Target, a GNAT family acetyltransferase (N-acetylglutamate synthase-like) from Variovorax: MDTTNAEASPTCIRRARPNDAKGIETLYGELVGSTHVRVLPERIAELENDTETALLVLEHEGALHATALLIFCSDVMYGAQPFAVVENIVVSAALRGRGLGTALLQRIEGECIARDCSKIMLLSAIERSEAHRFFERCGFSGSRKKGFVKYRREFRTTSNPVTSSAQ

Starting binder, a 77-residue minibinder: MKRVKMVIVNYKDDIALVETDEVVVLLEPKSLARKLARVGRKKRKGEAKPEDLEEAKRILRSHGYEVDDDLKFIVVE

This is the structural model for those sequences.
């Protein structure tokens, strides 16, 4: 029994720093199952002072175990109330079931309340049933709207239907 | 210096997050997080009350935190 872990750094949620790029890249690999993800430290640096986009990481015992991209979107429907979109939510497989994902979404919702957001929206791939249960436990509804997505390669309209990315 | 500007609580899972000038930290021990998450729960369906905010401040101060007079207390469930 190692009691020194009782003095380990607290679990915290913070904005990503450029040095987090590799840890975030690893987490994104868990999300999309691909090694072609490329997270650039200089891109993270550009977001550090962005008031409308927050790349969040959850640090536990010195390592990154979760991340989410929080985006505040300008709107005109309800006065000056913005809405929020959350993308790229990942909780590492090693720490699922420990409430760390809940804490991350709690942080996000708190920020959205402070910004007076009218709603928070996210999409989850149709086959990710475990994630769907998690989001519903956190108060999201998967049945109030139908999601539509069109990927960049579906934008074609001419004689070049196959892109180089297919190679 | 543990100066708290905002607390975000979830009474469903008894999770409390505290924001300082530097980071948002998951509050421990669990017994403290539960105490904060439950402040004003019976009165949550009505309007937020000054006594609930003062109770949250007292709880935090009794555990060694410095707390802003303008503490924000946010309930997410």
């Amino acid at each position: 029994m190692d009691t020194t872990n009782a003095e380990a750094s607290p679990t915290c949620i913070r904005r990503a720093r450029p040095n987090d790029a590799k840890g975030i890249e690893t987490l994104y690999g868990e999300l999309v199952g691909s090694t072609h993800v490329r997270v650039l430290p200089e891109r993270i640096a550009e977001l550090e002072n962005d008031t409308e986009t927050a790349l969040l990481v959850l640090e536990h015992e010195g390592a990154l175990h979760a991340t989410a991209l929080l985006i505040f979107c300008s709107d005109v429907m309800y006065g000056a109330q913005p809405f929020a979109v959350v993308e790229n939510i990942v909780v590492s497989a090693a720490l699922r079931g420990r409430g760390l994902g809940t804490a991350l979404l709690q942080r996000i919702e708190g920020e959205c309340i402070a910004r007076d957001c009218s709603k928070i929206m996210l999409l989850s791939a149709i086959e990710r049933s475990e994630a769907h249960r998690f989001f519903e436990r956190c108060g999201f509804s998967g049945s109030r709207k139908k999601g539509f997505v069109k990927y960049r390669r579906e934008f074609r309209t001419t004689s070049n239907p196959v892109t180089s990315s297919a190679q | 210096m543990k100066r708290v500007k905002m607390v975000i609580v979830n009474y469903k899972d008894d999770i409390a997050l505290v924001e300082t000038d530097e980071v948002v930290v998951l509050l421990e021990p669990k017994s403290l997080a539960r105490k904060l998450a439950r402040v004003g729960r019976k009165k949550r369906k009505g309007e937020a009350k000054p006594e609930d905010l003062e109770e949250a401040k007292r709880i935090l101060r009794s555990h060694g935190y410095e707390v802003d007079d303008d503490l924000k207390f946010i309930v997410v469930e």

The site includes a target strand, C12 to R14, the loop residues P10 and T11 before it, and a helical face running from T102 to A114. The binder's third strand pairs with the target backbone, V24 with I13 and L26 with T11. Binder residues I8, N10, I15, L17 and V76 gather around target Q106, while binder K12 and D13 reach target R137.

Every structure and outcome here is computed, and nothing has been measured. Each variant is compared with its parent, the best design up to that point.

## Variant 1: V25A and L26Y

Consider V25A with L26Y, a pair predicted to worsen binding greatly. In the parent, V25 rests against target P10, and L26 touches target T11 and hydrogen-bonds to its backbone. The variant shrinks one side chain and enlarges its neighbor, and no reliable complex emerges. This variant alone cannot show which change is responsible.

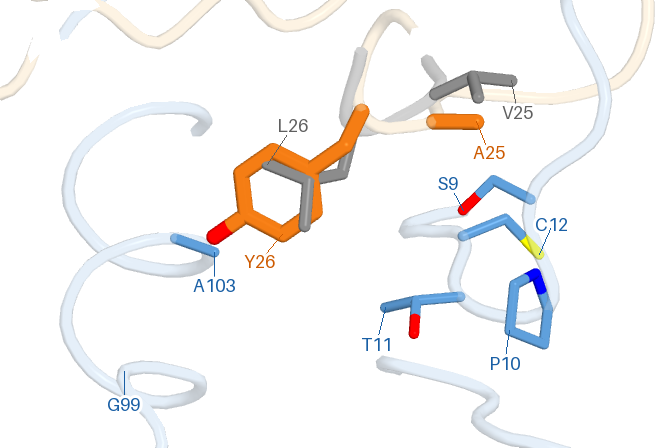
L26Y and V25A near target P10, T11 and A103, with old side chains gray, new ones orange and target residues blue. In every panel, a dashed line is a polar contact in that particular model; some don't hold up in repeat predictions, and the text doesn't count them.

## Variant 2: D13M and L26Y

The predicted affinity of the D13M, L26Y variant comes out far behind the parent's. Binder D13 sits in a loop and forms a salt bridge with target R137, which uncharged methionine cannot do. The binding mode becomes uncertain, but with L26Y also present, the lost charge cannot be singled out.

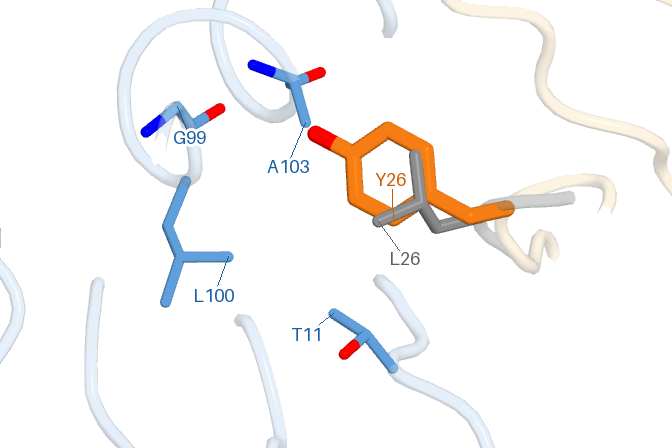
L26Y laid onto the parent's pose, with target T11, G99, L100 and A103.

## Variant 3: L26Y

The effect of L26Y alone on predicted binding is strongly negative. Leucine's contacts with target T11 give way to no dependable arrangement. In this parent, the larger aromatic side chain may disturb the strand pairing. This change would be enough to account for both earlier results, so they say little about its partners.

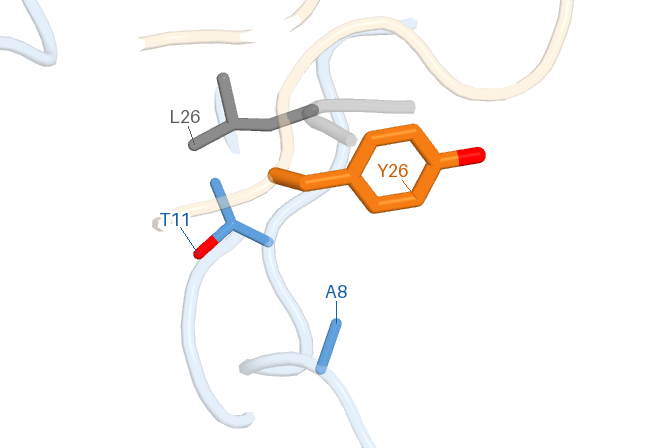
L26Y with target A8 and T11.

## Variant 4: V25A

Consider V25A by itself, which tends to worsen modelled binding sharply. The binder has no well-defined placement once the valine that lies against target P10 is shortened. Alanine offers the proline ring less nonpolar surface and favors strands less than valine does, and either could weaken this edge of the interface.

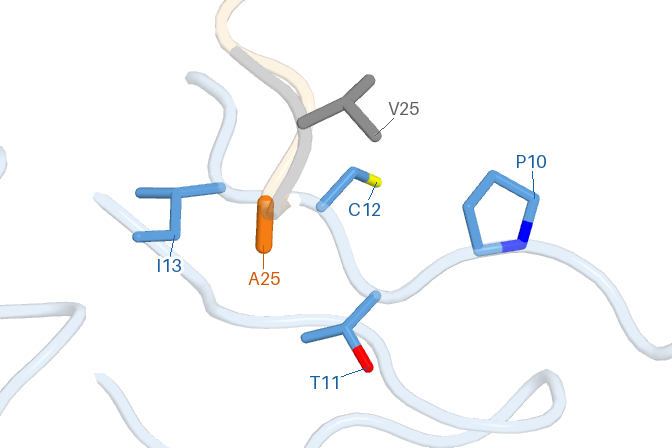
V25A laid onto the parent's pose, with target P10, T11, C12 and I13.

## Variant 5: V76N

The V76N variant falls well behind the parent in computed affinity. V76, on the binder's fourth strand, lies against target Q106 and E109, and with asparagine the docking is unresolved. Although both target residues are polar, their side chains have nonpolar stems, which valine probably covers better than an amide can.

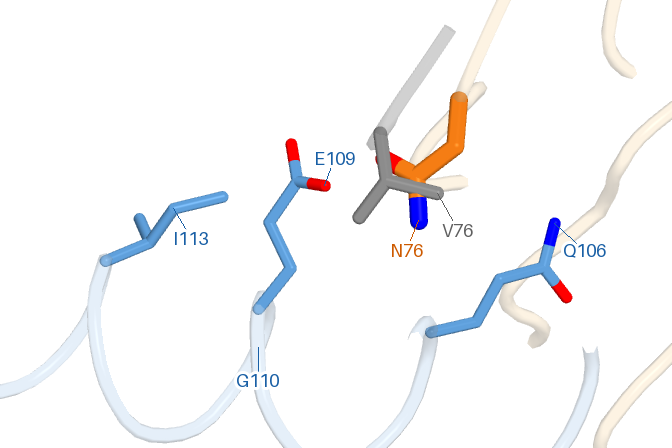
V76N with target Q106, E109, G110 and I113.

## Variant 6: D13E and L26Y

The expected effect of D13E with L26Y on binding is very unfavorable. Glutamate keeps the charge that pairs binder D13 with target R137, yet no trustworthy complex forms. Since L26Y does the same alone, this is no evidence against glutamate.

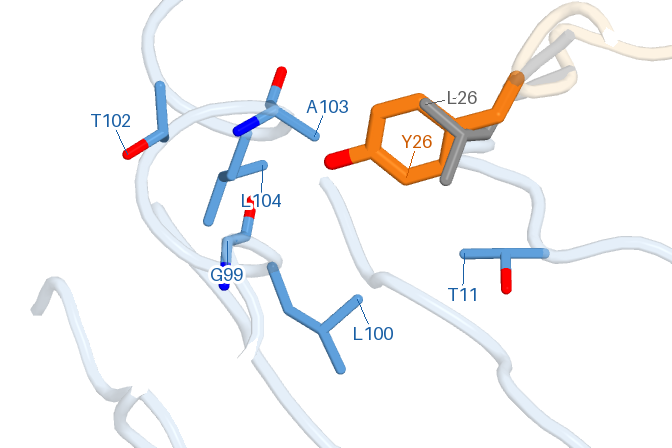
L26Y laid onto the parent's pose, with target T11, G99, T102 and A103 among its neighbors.

## Variant 7: D13Y and I15A

Consider D13Y with I15A, predicted to weaken binding severely. Tyrosine removes the charge facing target R137. Alanine removes most of binder I15, a second-strand side chain that covers target T102 and Q106. The variant finds no convincing fit, and either loss could be the cause.

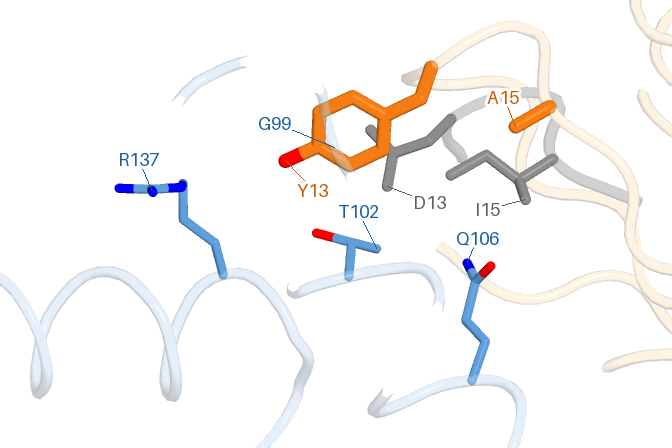
D13Y and I15A with target G99, T102, Q106 and R137.

## Variant 8: L26Y and L32D

The predicted affinity of the L26Y, L32D variant comes out far ahead of the parent's. Y26 keeps leucine's backbone hydrogen bond and contact with target T11, and also reaches A103 on the target helix. Binder V25 loses its contact with target P10. Position 32, in the binder's first helix, makes no consistent target contact as either leucine or aspartate.

The comparison with variant 3 shows that L32D matters when tyrosine is present, though the contacts do not explain why. It may alter how the binder folds or presents its strand. L32D is not tested alone, so tyrosine's share of the gain is unknown. Both changes carry forward in the new parent.

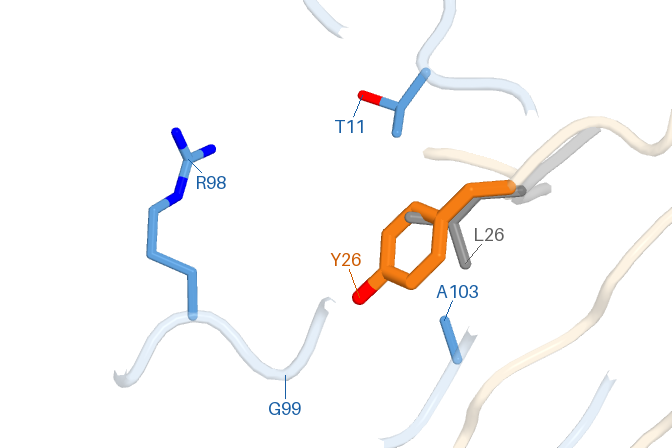
L26Y with target T11, R98, G99 and A103.

## Variant 9: I74M

The effect of I74M on modelled binding is strongly negative. In the parent, I74 on the fourth strand fits against target G110 and I113. With methionine the complex is poorly defined. Glycine leaves a shallow patch on the helix, which a compact, branched side chain may fill better than a long, flexible one.

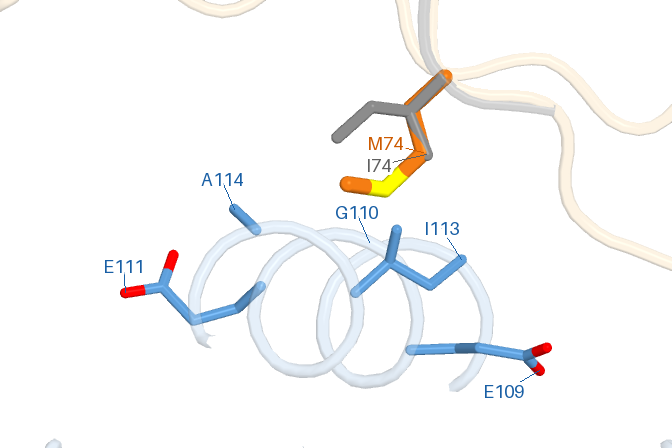
I74M laid onto the parent's pose, with target E109, G110, I113 and A114.

## Variant 10: N10R and I15L

Consider N10R with I15L, which tends to worsen predicted binding considerably. Both positions meet target Q106: N10 hydrogen-bonds to it, and I15 combines a backbone hydrogen bond with contact across Q106 and T102. No credible binding mode remains. Arginine may be too long to replace asparagine, or leucine's different branching may fit poorly, but the two are not separated.

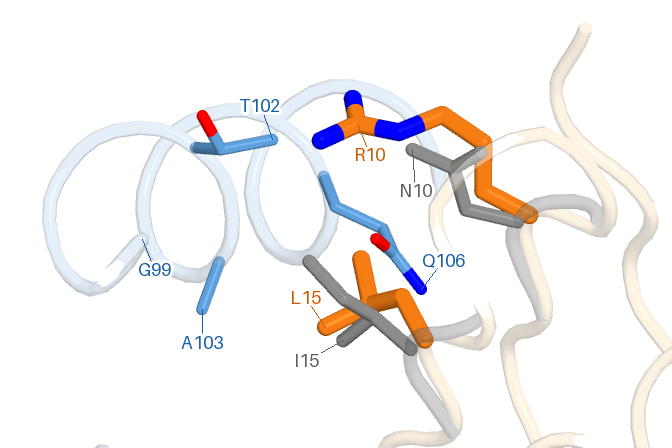
I15L and N10R laid onto the parent's pose, with target G99, T102, A103 and Q106.

## Variant 11: V24E

In computed affinity, the V24E variant trails the parent by a wide margin. Binder V24 pairs with the backbone of target I13, and its side chain lies against target R107. Glutamate might seem a natural partner for arginine, but the variant has no reliable placement. A longer, charged side chain may be hard to accommodate beside the paired strands.

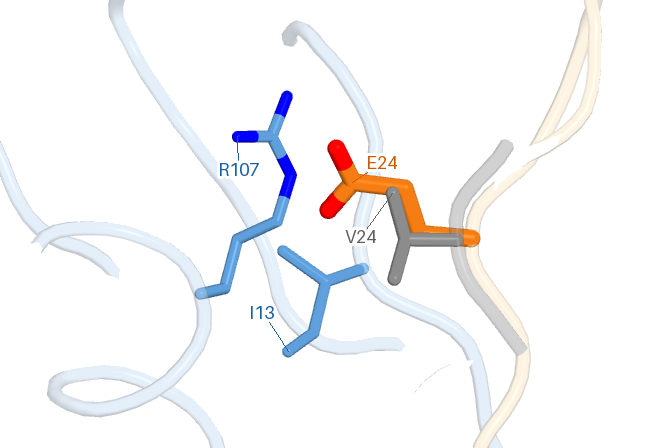
V24E laid onto the parent's pose, with target I13 and R107.

## Variant 12: V24T

The effect of V24T on predicted binding is positive. Threonine keeps the backbone pairing with target I13 and the contact with R107, and adds a hydrogen bond to R107 and closer packing with I13. It has nearly valine's shape, with a hydroxyl replacing a methyl. Together with V24E, this suggests that the position welcomes polarity in a small, branched side chain. V24T joins the parent.

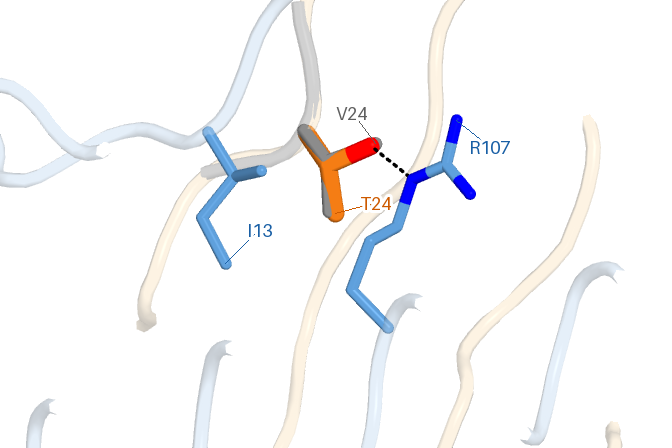
V24T with target I13 and R107.

## Variant 13: K2E

Consider K2E, which tends to leave modelled binding about where it is. Neither lysine nor glutamate at this loop position near the binder's N-terminus keeps in contact with the target, which probably explains why reversing the charge matters little. The parent keeps K2.

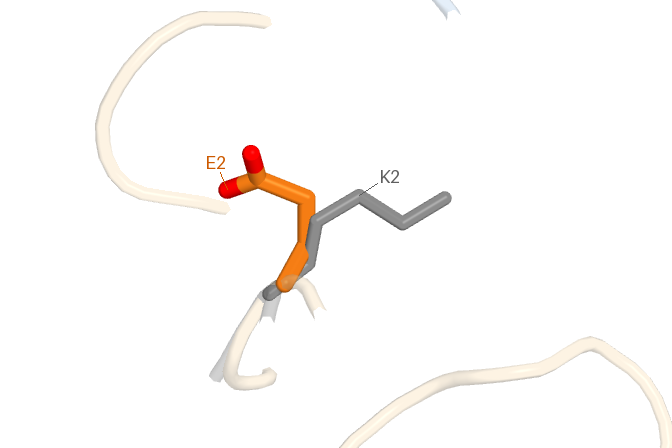
K2E, with no target residue close enough to be drawn.

## Variant 14: V23D and H63Y

The expected affinity of the V23D, H63Y variant comes out behind the parent's. V23, on the binder's third strand, rests against target R14, whereas aspartate only grazes C12, I13 and R14. Position 63, in the second helix, has no lasting target contact before or after. Binder D13 regains a salt bridge with target R137 that the parent lacks, without offsetting the decline. Weaker packing at 23 is a plausible cause, although H63Y could act indirectly.

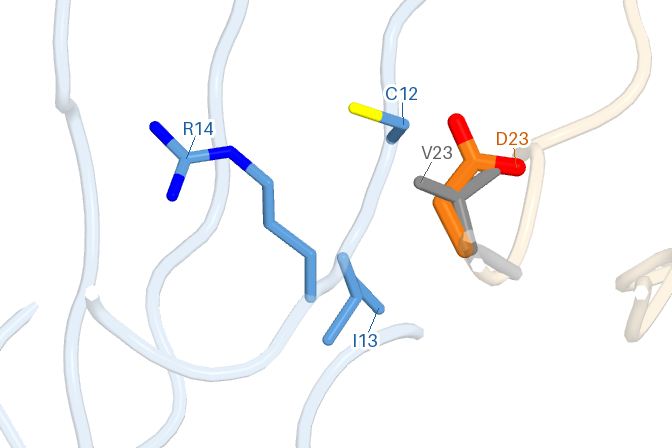
V23D with target C12, I13 and R14.

## Variant 15: E19M

The effect of E19M on computed binding is strongly negative. E19, on the binder's second strand, has no persistent target contact, while methionine settles against target R107. The contacts do not explain the loss, and they show that an added contact need not be a gain. Removing a negative charge near R107 may play a part.

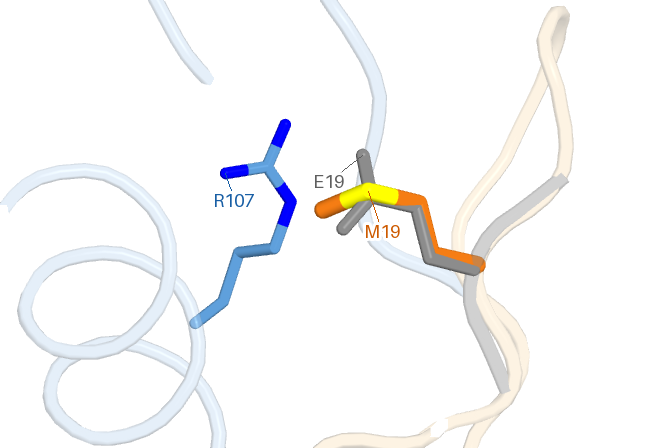
E19M with target R107.

## The final design

The best design is variant 12, carrying V24T, L26Y and L32D: MKRVKMVIVNYKDDIALVETDEVTVYLEPKSDARKLARVGRKKRKGEAKPEDLEEAKRILRSHGYEVDDDLKFIVVE

Its predicted binding is far better than that of the start, and its interface is modelled with confidence.

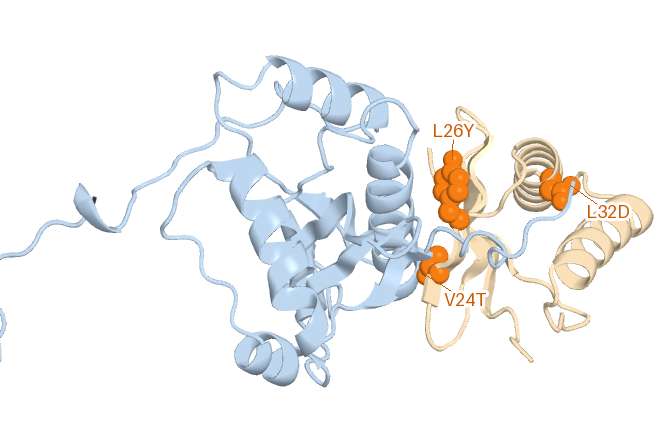
The final complex, with the target pale blue, the binder pale orange and side chains that differ from the start as orange spheres.

## What this target wants

The predictions favor a binder strand paired with target T11 and I13, backed by compact side chains along the neighboring helix. On that strand, they favor threonine at 24 to hydrogen-bond with target R107, and valines at 23 and 25, which meet target R14 and P10 in the final design. Tyrosine at 26 bridges target T11 and A103, but is favored only in the company of D32.

Along the helix, the favored design keeps branched nonpolar residues: I8, I15 and L17 over the target stretch from T102 to G110, I74 against G110 and I113, and V76 against Q106 and E109. Target Q106 takes hydrogen bonds from binder N10 and the backbones of I8 and I15, while binder K12 bonds to the backbone of target R137. The final design does without the D13 salt bridge.

The predictions argue against E19M, V24E, V25A, I74M, V76N and L26Y on its own, and less certainly against the changes at 10, 15 and 23, which appear only in pairs. Near the target's arginines, a close fit seems to count for more than simply adding an opposite charge.